# Mutating an antibody Fv against YbeY

The target was the rRNA maturation RNase YbeY from the Parcubacteria group: MKVLVESLDARLDHLKPAVKKTAIKVAGFLKQKNVYLEVCLLPTRLMNKNVLSFPAPKGFPRPDIKGRWLGEIYLNPSYIKENGENLVFMLIHGFLHLLGYMHDKKSDRIKMQNKEKELLQFLRIKL

The starting Fv, with its heavy chain (HC) and light chain (LC) each numbered sequentially: VH: EVQLVESGGGLVQPGGSLRLSCAASGFTLSDYEMHWVRQAPGKGLEWVAYISTSSGSTYYADSVKGRFTISADTSKNTAYLQMNSLRAEDTAVYYCARPLDDYDGGLSLPFQFGYWGQGTLVTVSS VL: DIQMTQSPSSLSASVGDRVTITCRASQSFSYFFAWYQQKPGKAPKLLIYSGNNLQSGVPSRFSGSRSGTDFTLTISSLQPEDFATYYCQQLYSDTITFGQGTKVEIK

Backbone model:
Amino acid sequence: MKVLVESLDARLDHLKPAVKKTAIKVAGFLKQKNVYLEVCLLPTRLMNKNVLSFPAPKGFPRPDIKGRWLGEIYLNPSYIKENGENLVFMLIHGFLHLLGYMHDKKSDRIKMQNKEKELLQFLRIKL
Amino acid sequence: EVQLVESGGGLVQPGGSLRLSCAASGFTLSDYEMHWVRQAPGKGLEWVAYISTSSGSTYYADSVKGRFTISADTSKNTAYLQMNSLRAEDTAVYYCARPLDDYDGGLSLPFQFGYWGQGTLVTVSS
Amino acid sequence: DIQMTQSPSSLSASVGDRVTITCRASQSFSYFFAWYQQKPGKAPKLLIYSGNNLQSGVPSRFSGSRSGTDFTLTISSLQPEDFATYYCQQLYSDTITFGQGTKVEIK
């Protein structure tokens, strides 16, 4: 598992180690091997939303990656905090989207929510 | 149809002031972030400033901080660039630009300029 | 300060040639990266945004790729209307930065 974590606001730099560590633990629990993930921390002026996930698009060559590129997760820690949400939960939510979990159908939502609960318990995060 | 029309360019002496206008039509200015981008003769593109019309927050390139002020008048659907203490290196064609539409209604594509005006020339010369 | 290097500065090519233009960005996130085309006396025109998304009306001979912080624009078979200057664009910190441009000329 390789994780690149960057921020577009120096005030968010202090969050990078914890986000990286959490992403590695999430991948381990989900038994993801030889995967590459990119996570961007950004302020509300650049994204007025808590999280956005871009799965690796077909037909976009990444010759620098030897494993499987999952895609990109964009997180807004200030928005998450201001709305009483949890940063780790939003990272989990974004990660599961990159793995193909959905929430547009009831059965898909239940499956995704159960996996989110398992991961929160594994990470010892209480919402 | 989305249109952006710049005006207010001209010849000005060093140390002078000039105000550029960007008249928008085909969309509501308050729904978008508006940008100014300039291009010196024979040179590349340089971003200058943007305004979040919903919050009124403004952002500037280091080269213009303290001298230029971006603003918007939503009742006239027009953005402005007030340029003070002009220097020879400010000589350029000035474009206003608007980002693409929001990706999913809550996220703008704030830096992918899908719409540009024709530009207005500012010449700073003694 | 800003570390965006676009290469080459100019190139000469024939109709039908495959052309590549490379920008080294300050960061690797595709969401904030774009390519523009500019013809003399005209405003820039958006070509590719947020990875490999083609703007409406842009032909499929234009494509993007990425290796780390190196972004590449490819024109698979150059056409007469493609003679222009091309600019990459990134967001880095609070600043939007353009590459210095690549002028594509007919040989």

All structures and binding effects here were predicted by a model, and experiments might show otherwise.

## HC G106N + HC L107F + LC L91Y

This variant was predicted to bind far worse than the starting baseline. HC L107 in CDR-H3 had rested on target L52, and LC L91 in CDR-L3 on target L46. Three larger side chains may have crowded the interface, but no reliable pose emerged to show it.

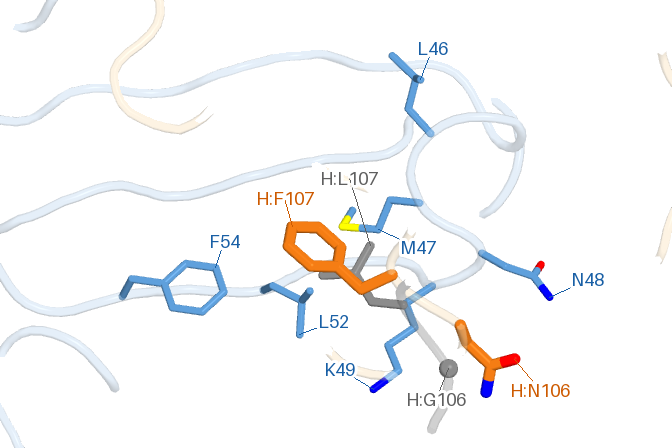
HC L107F and HC G106N near target L46, L52 and F54, with old side chains gray, new ones orange and target residues blue. Here and below, any dashes link polar atoms that lie close in one sampled model; the discussion ignores those that don't recur across predictions.

## HC S55G + HC F111Y

The pair was expected to help and became the baseline. Position 55 in CDR-H2 made no lasting contact either way, and HC Y111 gave up the phenylalanine's packing on target L46. The benefit may have been indirect: HC L107 reached target F54 and Y74, and HC S108 gained a backbone hydrogen bond with target L46.

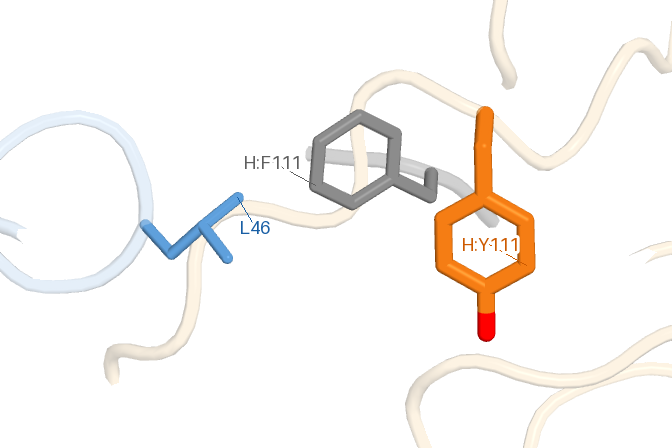
HC F111Y beside target L46.

## HC G106K + LC Y92D

These mutations were predicted to be harmful and were dropped. HC G106 had grazed the target, while the lysine found no stable partner. LC Y92 had covered target L8, a contact the aspartate lost. A short, charged side chain probably suited that leucine poorly, though the lysine may have shared the blame.

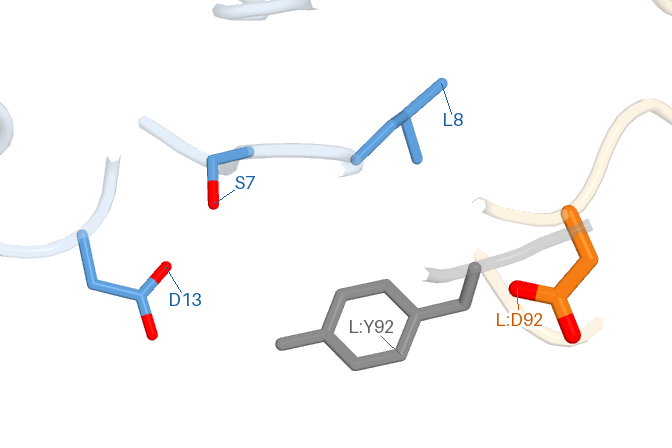
LC Y92D near target S7, L8 and D13.

## HC G106N + HC S108M + LC S93K

This combination was expected to reduce affinity, so the baseline stood. HC N106 gained packing on target K49 and L52. However, HC M108 lost the serine's backbone bond with target L46, and LC K93 lost hydrogen bonds to the backbone of target L8 and A10. The added packing apparently did not repay those losses.

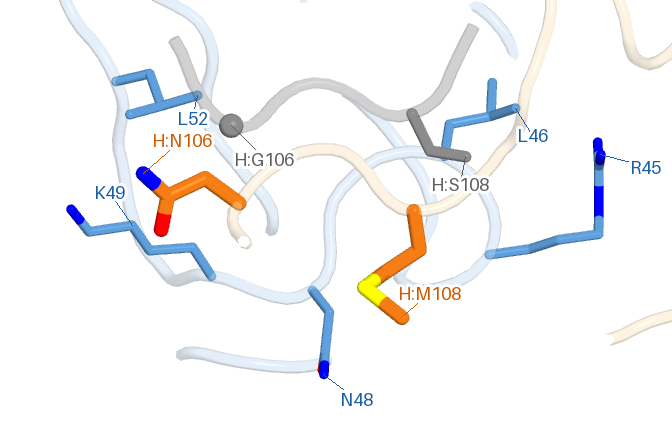
HC S108M and HC G106N near target L46, N48, K49 and L52.

## LC Q27E + LC F29V + LC D94E

Predicted binding fell sharply, and the variant was discarded. In CDR-L1, LC Q27 had touched target L8, and LC F29 had spanned target strand residues E6, E38, V39, C40 and Y74. Valine may have been too small for that surface, and an extra negative charge may have been repelled. Without a dependable pose, neither idea could be checked.

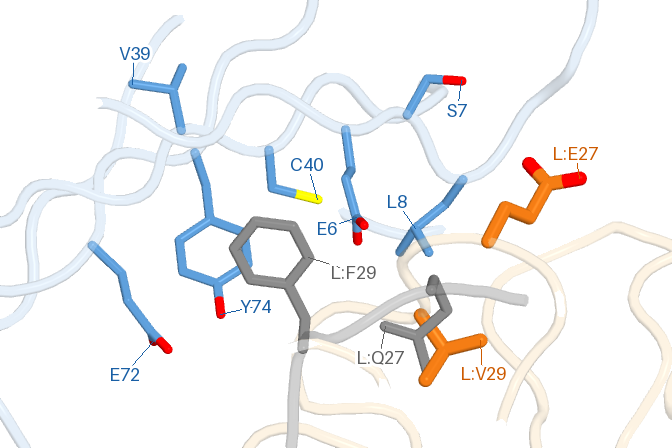
LC F29V and LC Q27E, laid onto the baseline's pose, near target E6, L8, C40 and Y74.

## HC P110S + LC Y31R + LC S93R

This variant was predicted to bind far better and became the baseline. LC R31 kept the tyrosine's packing on target F54 and Y74 and added a salt bridge to E72. LC R93 traded the serine's hydrogen bonds for packing on target A10 and a salt bridge to D13. HC S110 lost the proline's contact with target L46, while HC G106 gained a backbone bond with target N48. Arginine can pack with its long stem and pair its tip with an acid, which plausibly helped, although no mutation was tested alone.

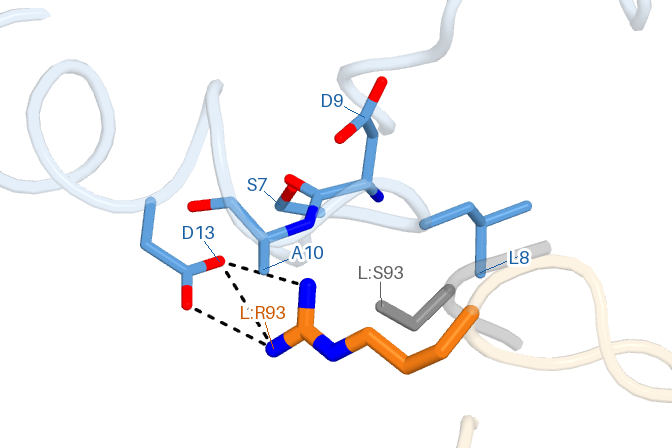
LC S93R beside target L8, A10 and D13.

## HC Y103W + HC G105Q + LC N52S

The set was predicted to be harmless but no improvement, and was not kept. HC W103 exchanged the tyrosine's hydrogen bond to the target R45 backbone for broader packing across L46, M47 and N48. HC Q105 reached target F54, whereas glycine had only brushed K49 and L52. LC S52, like the asparagine, lay against target F60.

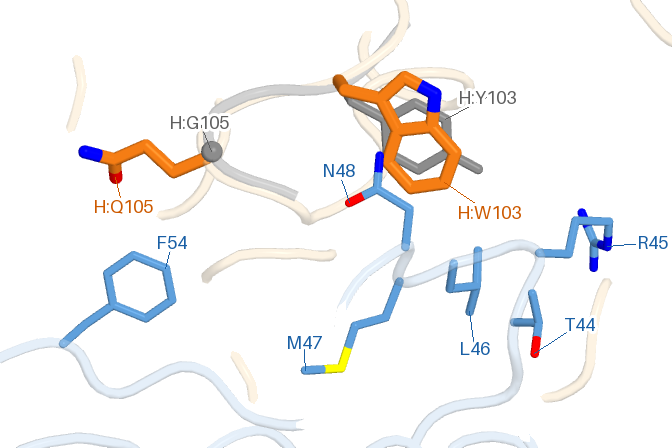
HC Y103W and HC G105Q near target R45, L46, M47, N48 and F54.

## HC Y111W + LC R31Y + LC R93K

Expected affinity hardly moved, and the baseline stayed. HC W111 lost the tyrosine's contacts in this baseline, a hydrogen bond to target R45 and packing on L46. LC Y31 lost the bridge to target E72 and most of its packing. LC K93 kept the bridge to target D13 and lay along L8, D9 and A10, perhaps compensating.

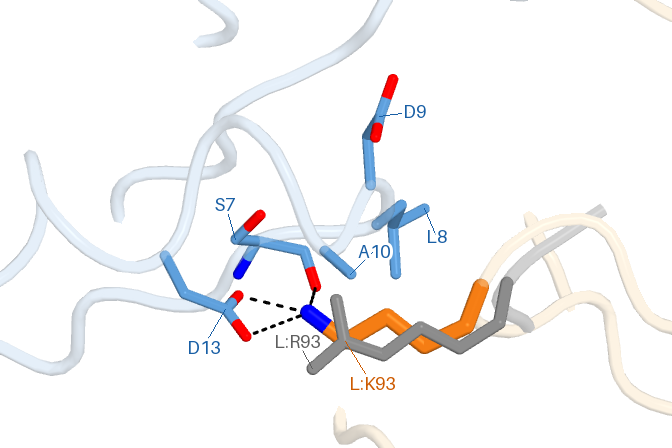
LC R93K near target S7, L8, D9, A10 and D13.

## HC G106M + LC R31Q + LC R93V

These mutations were expected to hurt badly and were rejected. LC Q31 still lay on target F54 and Y74, and LC V93 touched target L8, but neither neutral residue could keep its salt bridge. HC M106 met target L52 while losing glycine's backbone bond to N48. Losing these polar links together probably outweighed the packing.

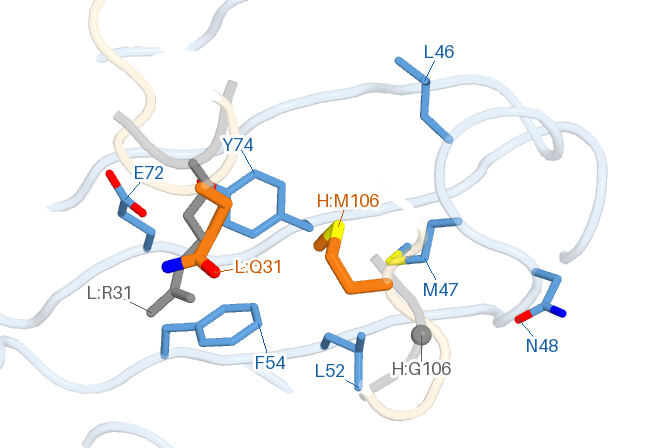
HC G106M and LC R31Q near target N48, L52, F54, E72 and Y74.

## HC L107I + HC Y111H + LC R31Q

The variant was predicted to bind worse and was set aside. HC I107 retained leucine's contacts with target M47, L52, F54 and Y74, so the cost more likely lay elsewhere. HC H111 let go of target R45 and L46, and LC Q31 lost target E72 and F54.

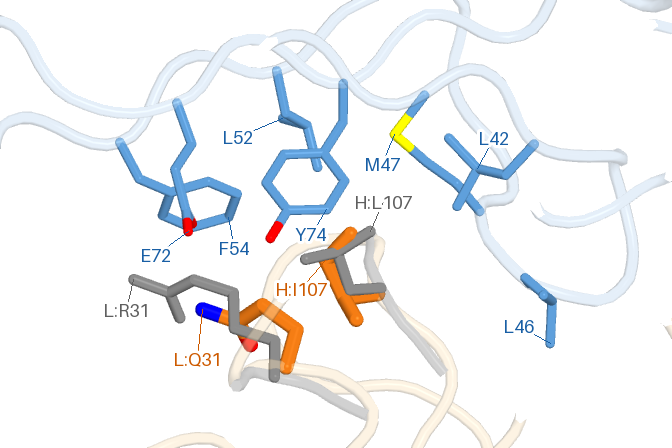
HC L107I and LC R31Q near target M47, L52, F54, E72 and Y74.

## HC Y103W + LC S30G + LC L91G

This trio was expected to reduce affinity, leaving the baseline unchanged. HC W103 again covered target L46, M47 and N48, but the glycines removed the packing of LC S30 on target F60 and LC L91 on target L46. Since the tryptophan had been tolerated earlier, the missing side chains seemed the likelier cause.

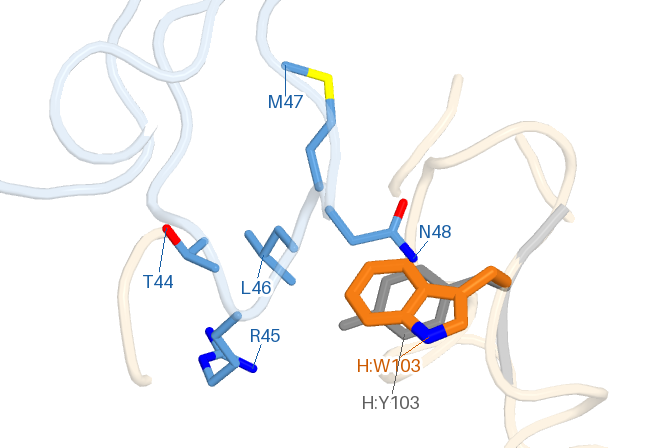
HC Y103W beside target R45, L46, M47 and N48.

## HC D101S + HC Y103W + HC G105Q

These CDR-H3 mutations were expected to enhance affinity and were carried forward. HC W103 spread over target L46, M47 and N48, and HC Q105 met target F54, just as in the neutral variant containing LC N52S. The difference therefore pointed to adding HC D101S or retaining LC N52. Neither residue at HC 101 held a steady target contact, so the contacts left the gain unexplained.

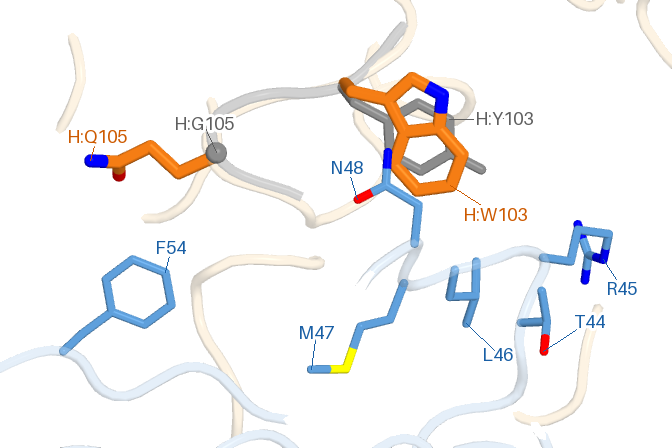
HC Y103W and HC G105Q beside target L46, M47, N48 and F54.

## LC R31Y + LC R93K

Predicted binding was about the same, and the arginines stayed. LC Y31 lost target E72 and F54 and only skimmed Y74, while LC F29 picked up packing on target E72. LC K93 preserved the bridge to target D13. This suggested that the E72 bridge was dispensable, at least alongside this lysine.

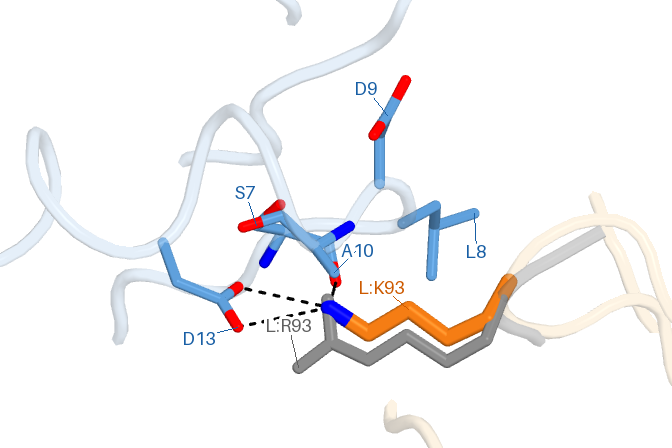
LC R93K beside target S7, D9, A10 and D13.

## HC L107S + LC R93G

The pair was predicted to be very harmful and was not adopted. Small, polar HC S107 abandoned the hydrophobic patch of target M47, L52, F54 and Y74, and both neighbouring HC residues lost their backbone bonds to the target. LC G93 kept a backbone bond with target L8 but lost A10 and the D13 bridge. Either mutation could have dominated.

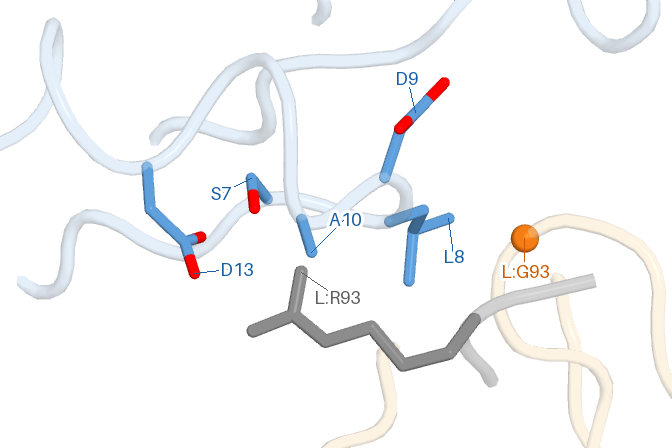
LC R93G near target L8, A10 and D13.

## The final design and what YbeY wanted

The best design overall: VH: EVQLVESGGGLVQPGGSLRLSCAASGFTLSDYEMHWVRQAPGKGLEWVAYISTSGGSTYYADSVKGRFTISADTSKNTAYLQMNSLRAEDTAVYYCARPLSDWDQGLSLSYQFGYWGQGTLVTVSS VL: DIQMTQSPSSLSASVGDRVTITCRASQSFSRFFAWYQQKPGKAPKLLIYSGNNLQSGVPSRFSGSRSGTDFTLTISSLQPEDFATYYCQQLYRDTITFGQGTKVEIK

It carried HC S55G + HC D101S + HC Y103W + HC G105Q + HC P110S + HC F111Y + LC Y31R + LC S93R and was predicted to bind far better than the start, with a confidently modelled interface.

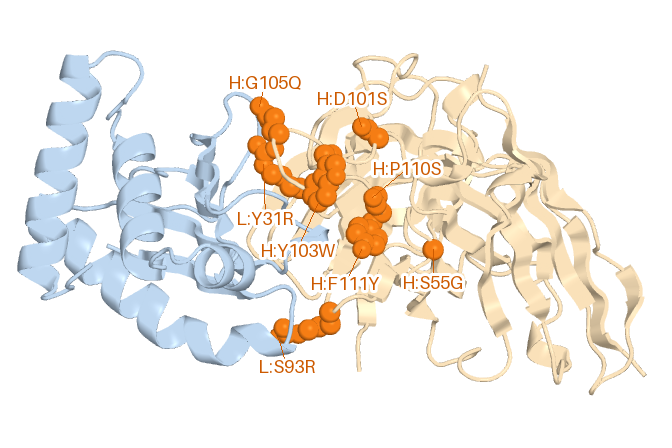
The final complex, with the target pale blue, the binder pale orange and side chains changed from the start as orange spheres.

The predictions favored hydrophobic anchors: an aromatic ring at LC 29 on the target's strands, an aliphatic side chain at HC 107 against target M47, L52, F54 and Y74, and leucine at LC 91 on target L46. HC W103 and HC Q105 extended that packing, without a demonstrated benefit of their own.

Around these anchors, the predictions favored a long positive side chain at LC 93 facing target D13. LC 31 accepted arginine, or tyrosine alongside LC K93, whereas both glutamine variants fared worse. The unmutated LC framework residues 65 to 68 held the target loop from F60 to D64.

The predictions disfavored shrinking the anchors, placing aspartate at LC 92, and replacing HC G106 or HC S108, whose backbones bonded to target N48 and L46. Because mutations always came in groups, each of these preferences remained an inference.